User: The target is a phenylacetic acid degradation protein from Bacillales: MVQKPGNRVESLNAFNRLLGIRVLEETPDGARAELVVRPEFFNSMEGIVHGGVVATLLDVVMGHAAAPHQDGVQQSVTAEFKVNFLRPATGERLVAASRIVKRGRRLVVATAEAYGGDGALVAVALGTYALRGEVGR

The starting nanobody, numbered sequentially along its chain, is: DVQLVESGGGLVQPGGSLRLSCVASGFPVHDYRMGWVRQAPGKGLEWVSEILNEFSTSYADSVKGRFAISRDNAKNTLYLQMNRLKPEDTAVYYCARGETRRNGLAYAGQGTQVTVSS

Co-folded model of the target and the binder:
Amino acid sequence: MVQKPGNRVESLNAFNRLLGIRVLEETPDGARAELVVRPEFFNSMEGIVHGGVVATLLDVVMGHAAAPHQDGVQQSVTAEFKVNFLRPATGERLVAASRIVKRGRRLVVATAEAYGGDGALVAVALGTYALRGEVGR
Amino acid sequence: DVQLVESGGGLVQPGGSLRLSCVASGFPVHDYRMGWVRQAPGKGLEWVSEILNEFSTSYADSVKGRFAISRDNAKNTLYLQMNRLKPEDTAVYYCARGETRRNGLAYAGQGTQVTVSS
């Protein structure tokens, strides 16, 4: 079967592991992530992924773009993000990609998009991420 | 009524270039992740490239730096620019919508043949 190459980024975040979120790529300009859909992720309508799962995927992919993990530890925290859901999220796998809009000293603004198994754009997001300062003191 | 129609294949010498086109109907390409896969003679499907949006493209290691995926939303068309072609790039190339990794393609065209030979 067809398979994309990917540089997985290991995370110590138990919630990301619980959801099976895999970060496939991190660059200075953005990130890509995916998850495999499980029935536990459905909302009250069978086969439709809960908006909270989609939102978490978007938050993760923007945070990884803002500050790559270091030794499995997050290097940023979410200050805020907003999600607009455009279509029901369906299929066996969700994929999301983020892009840096503005990289400031302490704050990074990013956007992201999520796609369902049939390829449809199911959500867009905008978020602000606070960079952890270098530990010196 | 989703349709994908590939074109632009042909015979080319090593080092040459081709641009593949995939005209989509039944859906707007800008709202979907799209990709290219290929099948060399006697081999299985190999993922080549994917575009989620203009800022998020990805490529198989074997084609990075040589191939470029793009789209023209006004023409509802996906492209694959293939440069510095090698004999190993000989394959039928398919345009696909959606999952292109495992268990086949949700939607794909009928393919266009690319042959790289002296």
């Amino acid at each position: 079967m067809v398979q994309k190459p990917g540089n997985r980024v290991e995370s110590l975040n138990a919630f990301n592991r619980l959801l099976g979120i895999r970060v496939l790529e991190e660059t200075p300009d953005g990130a890509r992530a995916e998850l495999v859909v499980r029935p536990e992720f459905f909302n009250s309508m069978e086969g439709i992924v809960h908006g909270g799962v989609v939102a978490t995927l978007l938050d993760v992919v923007m945070g990884h773009a803002a500050a790559p993990h270091q030794d499995g530890v997050q290097q940023s925290v979410t200050a805020e993000f907003k999600v607009n859901f455009l279509r029901p999220a369906t299929g066996e796998r969700l994929v999301a990609a983020s892009r840096i809009v503005k990289r400031g000293r302490r704050l990074v603004v990013a956007t992201a998009e999520a796609y369902g198994g049939d390829g449809a754009l199911v959500a867009v997001a905008l978020g602000t991420y606070a960079l952890r300062g270098e530990v010196g003191r | 009524d989703v349709q994908l129609v590939e074109s632009g294949g042909g015979l080319v010498q090593p080092g040459g270039s081709l641009r593949l086109s995939c005209v989509a109907s039944g859906f707007p390409v800008h709202d979907y992740r799209m990709g290219w896969v290929r099948q060399a003679p006697g081999k299985g499907l190999e993922w080549v490239s994917e575009i989620l949006n203009e800022f998020s493209t990805s490529y198989a290691d074997s084609v990075k730096g040589r191939f470029a995926i793009s789209r023209d939303n006004a023409k509802n068309t996906l492209y694959l620019q293939m440069n510095r072609l090698k004999p190993e790039d000989t394959a039928v190339y398919y345009c696909a919508r959606g999952e292109t990794r495992r268990n086949g393609l949700a939607y794909a065209g009928q393919g266009t043949q690319v042959t790289v030979s002296s």

Reply: All structures and binding outcomes here are a model's predictions, based on how it scores the interface, rather than measurements.

User: What do the binder edits Tyr32Asn, Leu52Ile and Arg101Tyr do?

Reply: Tyr32 rests on target Gly119 and Ala120, and Leu52 on target Tyr115. Arg101 contacts target Val2 and Lys4 and forms a salt bridge with Glu34. The variant scores far below the parent sequence, which is kept. It has no reliable pose, so the lost ring and charge pair are only possible causes.

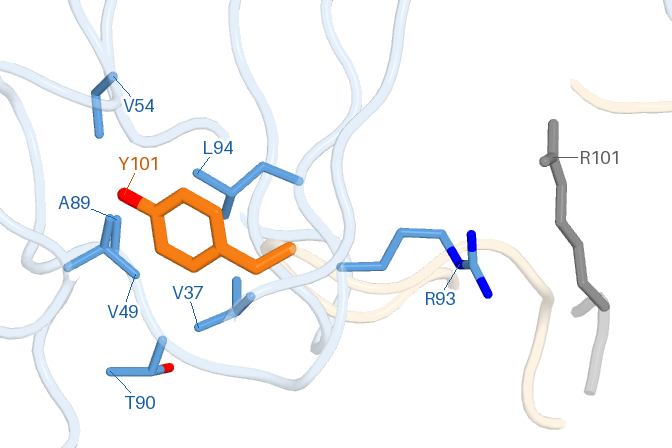
Arg101Tyr is overlaid on the earlier pose near target Arg93 and Leu94, with the old side chain gray, the new orange and the target blue. The close-ups each come from a single predicted structure, whose polar contacts are dashed; the text follows the consensus of the predictions, so the two can differ.

User: What about Arg33Ile, Phe55Gly and Thr100Gly?

Reply: Arg33 lies against target Val95, Tyr115 and Gly119, Phe55 meets target Arg99, and Thr100 grazes target Met1. By the score, this trial is far inferior. The model cannot place the binder confidently; two new glycines may loosen its loops.

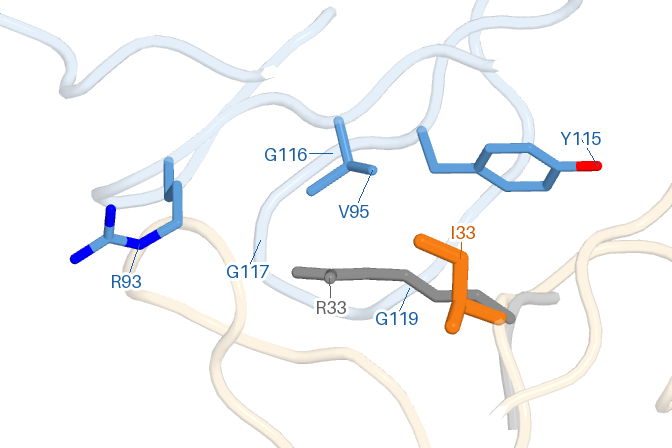
Arg33Ile is overlaid on the earlier pose beside target Val95, Tyr115 and Gly119.

User: And Leu52Arg with Arg102Met?

Reply: Leu52 both touches target Tyr115 and hydrogen-bonds to it through its backbone, while Arg102 contacts target Met1. The pair scores far below the parent sequence, with no dependable pose. An arginine at 52 might be repelled by nearby target Arg32.

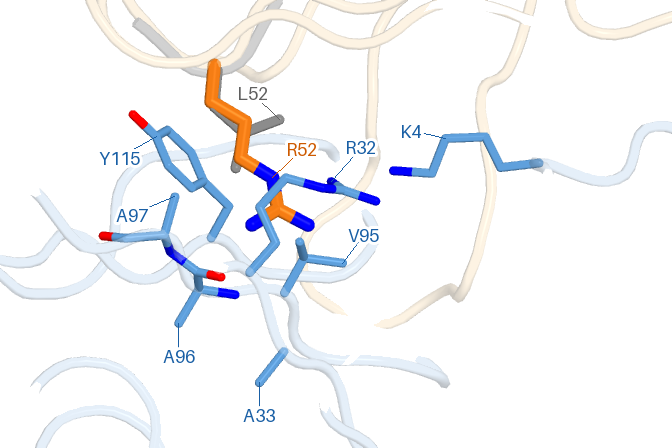
Leu52Arg is overlaid on the earlier pose near target Arg32, Val95 and Tyr115.

User: How do Asp31Met and Thr100Val fare?

Reply: Asp31 makes a salt bridge with target Arg87 and a backbone hydrogen bond with Leu121. Thr100 only brushes target Met1. The result is far inferior by the score, and its placement is uncertain. Methionine cannot replace the charge pair, a plausible cost.

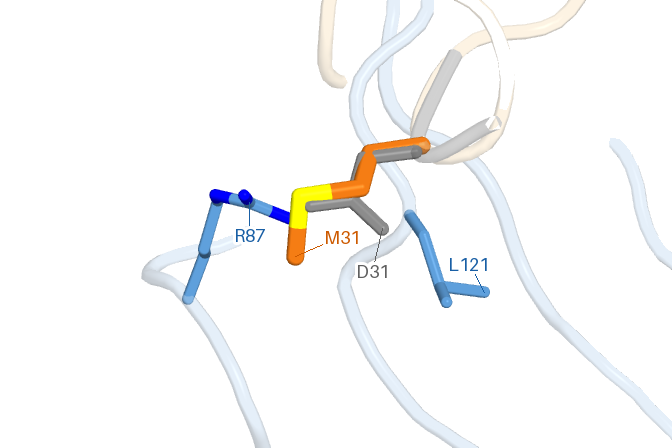
Asp31Met is overlaid on the earlier pose with target Arg87 and Leu121.

User: What happens with Gly98Arg and Arg101Asp?

Reply: Gly98 skims target Gly117 through Gly119. Arg101 pairs with target Glu34 but sits near the positive Lys4 and Arg93. This scores about level with the parent sequence, which stays. The pose shifts, and Asp101 hydrogen-bonds to the target backbone at Glu92, Arg93 and Gly117. Those gains may be offset by its closeness to the negative Glu92 and by hydrogen bonds lost from binder Arg97 and Glu99.

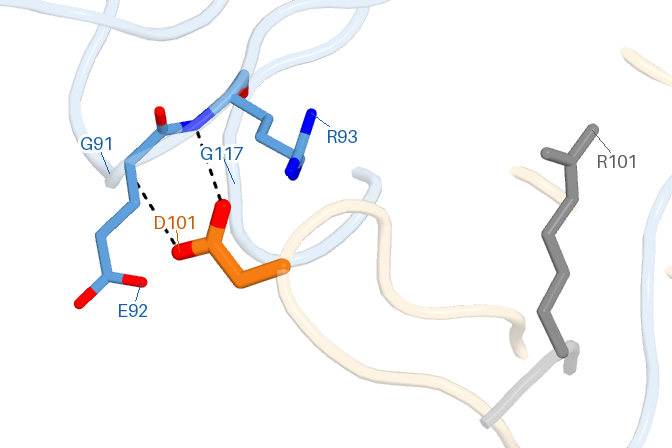
Arg101Asp appears near target Glu92, Arg93 and Gly117, with the old binder overlaid on the new pose.

User: What of Arg33Trp with Leu52Tyr?

Reply: Both original residues lean on target Tyr115, and Arg33 shares a backbone hydrogen bond with target Gly119. The variant scores far below the parent sequence. No trustworthy pose emerges, but two large rings may crowd the same patch.

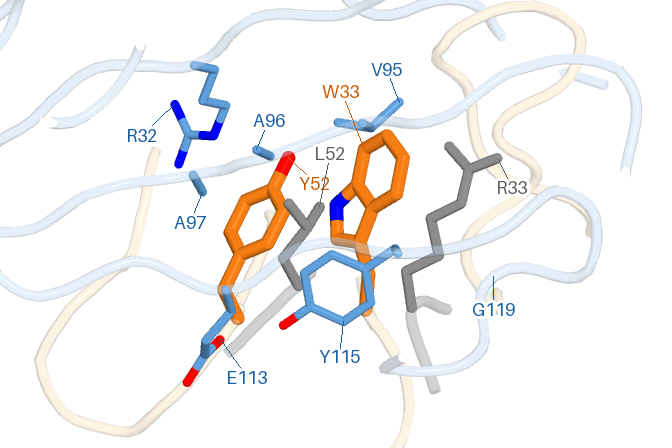
Arg33Trp and Leu52Tyr are shown with target Arg32, Val95 and Tyr115.

User: And Arg33Ile with Gly104Arg?

Reply: Arg33 covers target Val95, Tyr115 and Gly119, whereas Gly104 hardly reaches target Met1. This design scores above the parent sequence and takes its place. Ile33 keeps the contacts with Tyr115 and Gly119, including the backbone bond, and Arg104 lightly touches target Glu92. Binder Arg97 and Glu99 each lose a hydrogen bond. A compact hydrophobic group may suit the Tyr115 ring, and a positive charge may suit Glu92, but neither edit is isolated. Arg33Ile was also in an earlier losing combination, so its companions matter.

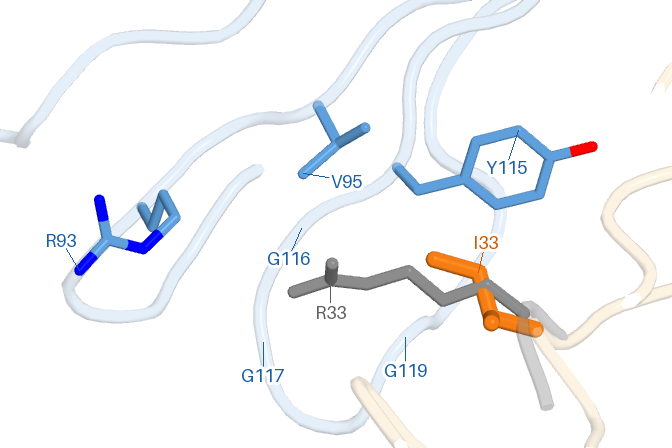
Arg33Ile is shown beside target Val95, Tyr115 and Gly119.

User: From there, what do Phe55Gly, Thr100Val and Asn103Leu do?

Reply: Phe55 rests against target Arg99, and the other two have no lasting contact. The score is essentially unchanged, and the edits are not kept. None of the new residues holds a contact, but the pose moves. Binder Glu54 pairs with target Arg99, perhaps compensating for the missing ring. Binder Asn53 gives up its bond to target Glu113 and takes over Leu52's backbone bond to Tyr115. Tolerance of Val100 here hints that Asp31Met drove that earlier drop.

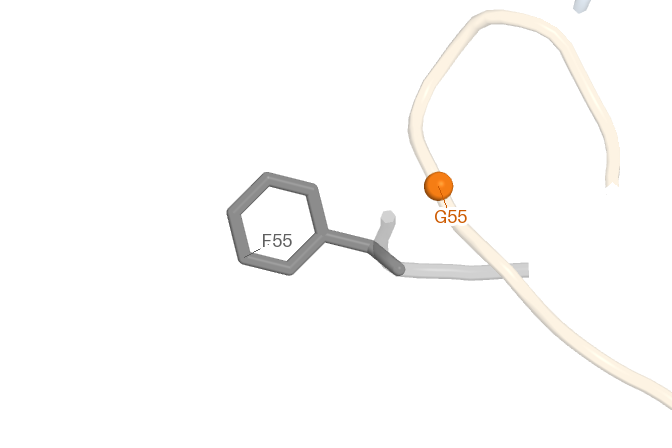
Phe55Gly is shown with the old binder overlaid on the new pose and no target residue close enough to draw.

User: How about Tyr32Met, Ser58Asn and Gly98Glu?

Reply: Tyr32 lies over target Gly119 and Ala120. Ser58 grazes target Arg32, and Gly98 grazes target Asp118 and Gly119. By the score, the variant is far inferior, and it lacks a settled pose. Losing the flat ring or bringing an acid near Asp118 could be responsible.

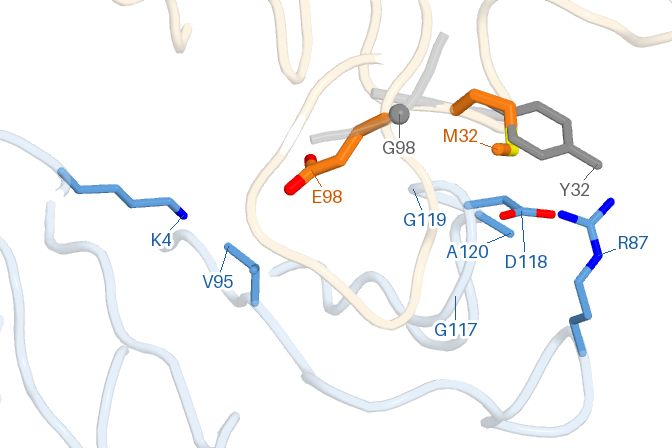
Tyr32Met and Gly98Glu are overlaid on the earlier pose near target Asp118, Gly119 and Ala120.

User: What comes of Leu52Tyr with Arg102Tyr?

Reply: Leu52 contacts target Tyr115, and Arg102 lies against target Arg93 despite their like charges. This trial scores below the parent sequence. Tyr52 keeps the backbone bond and spreads across target Arg32, Val95, Ala97 and Tyr115, while Tyr102 hydrogen-bonds to target Glu34. However, binder Glu50 loses its salt bridge with target Arg32, which may outweigh the added packing.

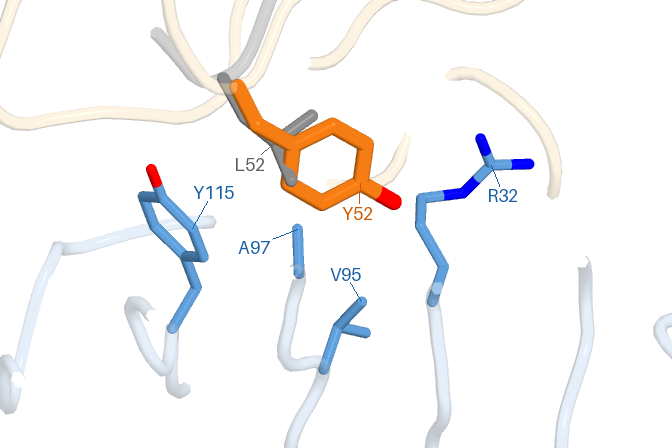
Leu52Tyr is shown among target Arg32, Val95, Ala97 and Tyr115.

User: And Leu52Asp with Asn53Arg?

Reply: Leu52 sits on target Tyr115, and Asn53 hydrogen-bonds to target Glu113. Together the edits score far below the parent sequence, leaving no reliable pose. Burying aspartate against a largely nonpolar patch may be costly, and arginine may be too long for the space at 53, even with an acid nearby.

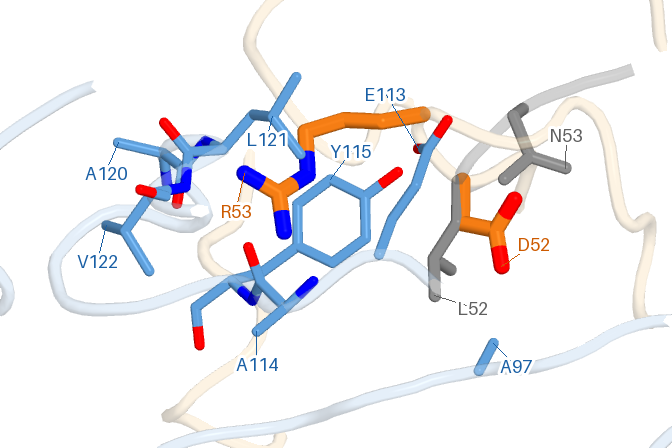
Leu52Asp and Asn53Arg are overlaid on the earlier pose near target Glu113 and Tyr115.

User: What do Tyr32Met and Phe55Leu give?

Reply: Tyr32 covers target Gly119 and Ala120, and Phe55 meets target Arg99. The design is far inferior by the score and cannot be placed with confidence. Both trials containing Tyr32Met fall sharply, while the ring at 55 was once removed without net cost, so Tyr32 seems the likelier loss.

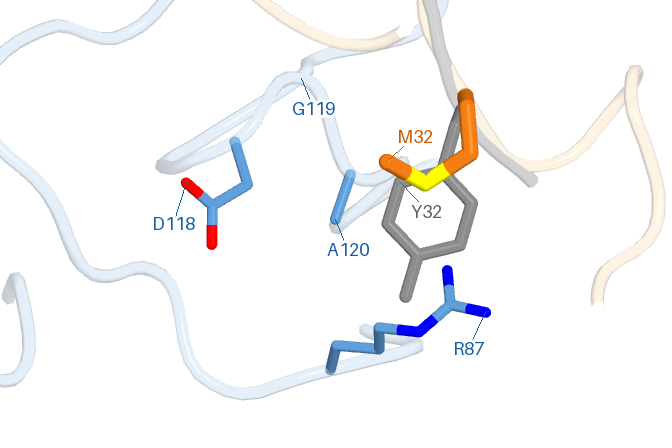
Tyr32Met is shown with target Arg87, Gly119 and Ala120.

User: What about Ile33Asn and Phe55Asp?

Reply: Ile33 touches target Tyr115 and Gly119, while Phe55 lies along target Arg99. This pair scores far below the parent sequence. Aspartate could in principle pair with Arg99, but no dependable pose supports that. Making both hydrophobic contacts polar may be the problem.

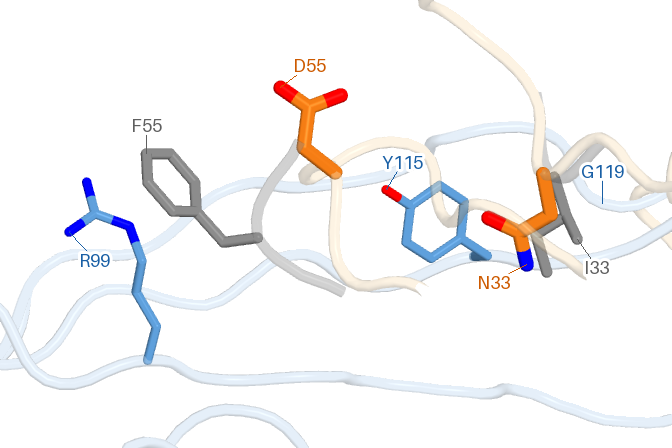
Ile33Asn and Phe55Asp are overlaid on the earlier pose with target Arg99, Tyr115 and Gly119.

User: How do Ile33Thr, Asn53Ser and Phe55Tyr compare?

Reply: The original residues contact target Tyr115, Glu113 and Arg99, respectively. By the score, the combination is far inferior, with its pose unresolved. Threonine offers less nonpolar surface and serine may not reach Glu113, so modest changes could add up.

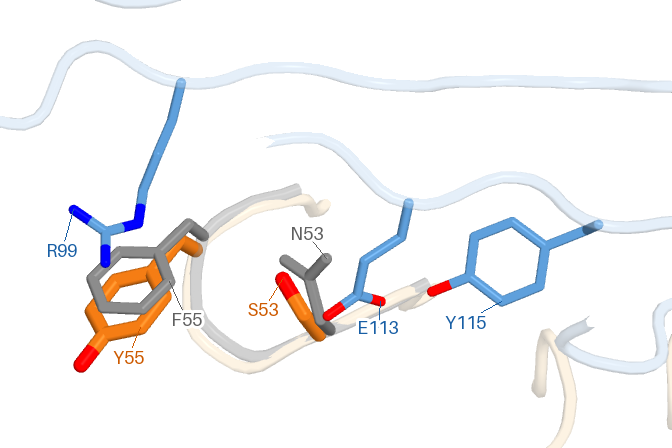
Phe55Tyr and Asn53Ser are overlaid on the earlier pose near target Arg99, Glu113 and Tyr115.

User: And His30Ser, Asn103Leu and Leu105Phe?

Reply: His30 just brushes target Leu121, and the other two make no persistent contact. The variant scores above the parent sequence, and all three edits are carried forward. Ser30 still only brushes Leu121, and Leu103 and Phe105 hold no contact, but binder Arg101 gains a salt bridge with target Glu25. The edited residues' own contacts do not explain the gain; a change in loop shape might.

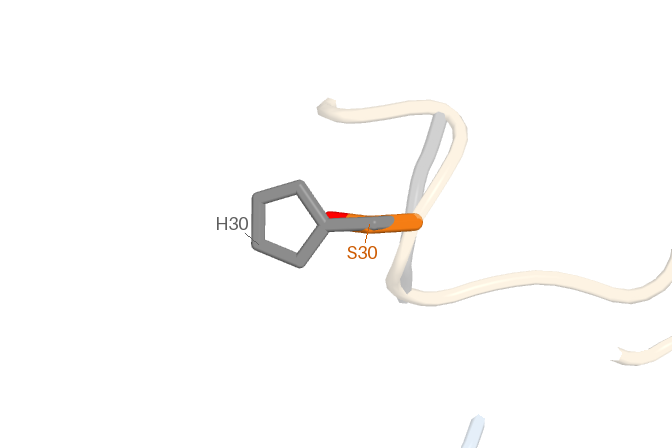
His30Ser is shown with no target residue close enough to draw.

User: Which design is best overall?

Reply: It carries His30Ser, Arg33Ile, Asn103Leu, Gly104Arg and Leu105Phe, and scores far above the start, with a moderately confident predicted interface: DVQLVESGGGLVQPGGSLRLSCVASGFPVSDYIMGWVRQAPGKGLEWVSEILNEFSTSYADSVKGRFAISRDNAKNTLYLQMNRLKPEDTAVYYCARGETRRLRFAYAGQGTQVTVSS

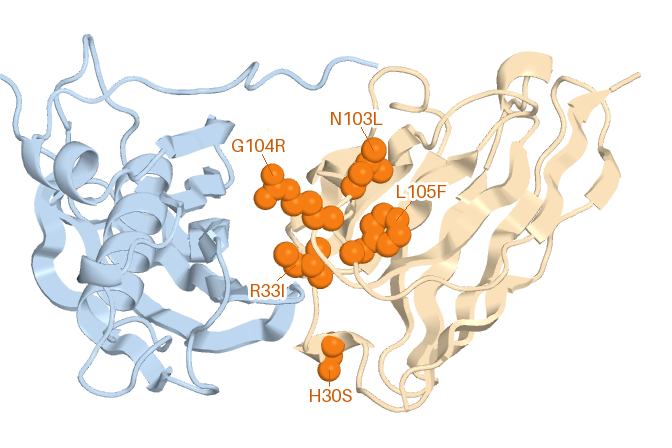
The final complex shows the target in pale blue, the binder in pale orange and the side chains that differ from the start as orange spheres.

User: What does this target want from a binder?

Reply: The predictions favor moderately sized hydrophobic side chains at binder positions 33 and 52 against target Tyr115, with the ring of binder Tyr32 over target Ala120. Backbone hydrogen bonds join binder 31, 33 and 52 to target Leu121, Gly119 and Tyr115, respectively. Binder Asn53 supplies a short polar partner for target Glu113, while Phe55 against target Arg99 appears replaceable in at least one setting.

Around this core, the predictions favor complementary charges. Binder Asp31, Glu50 and Glu99 pair with target Arg87, Arg32 and Arg93, and binder arginines 97, 101, 102 and 104 pair with target Asp118, Glu25, Glu34 and Glu92.

Because every trial combines edits, the cautions are inferences. The predictions disfavor removing the acid at 31 or the ring at 32, placing a small polar residue or tryptophan at 33, and introducing a charge or a bulky ring at 52.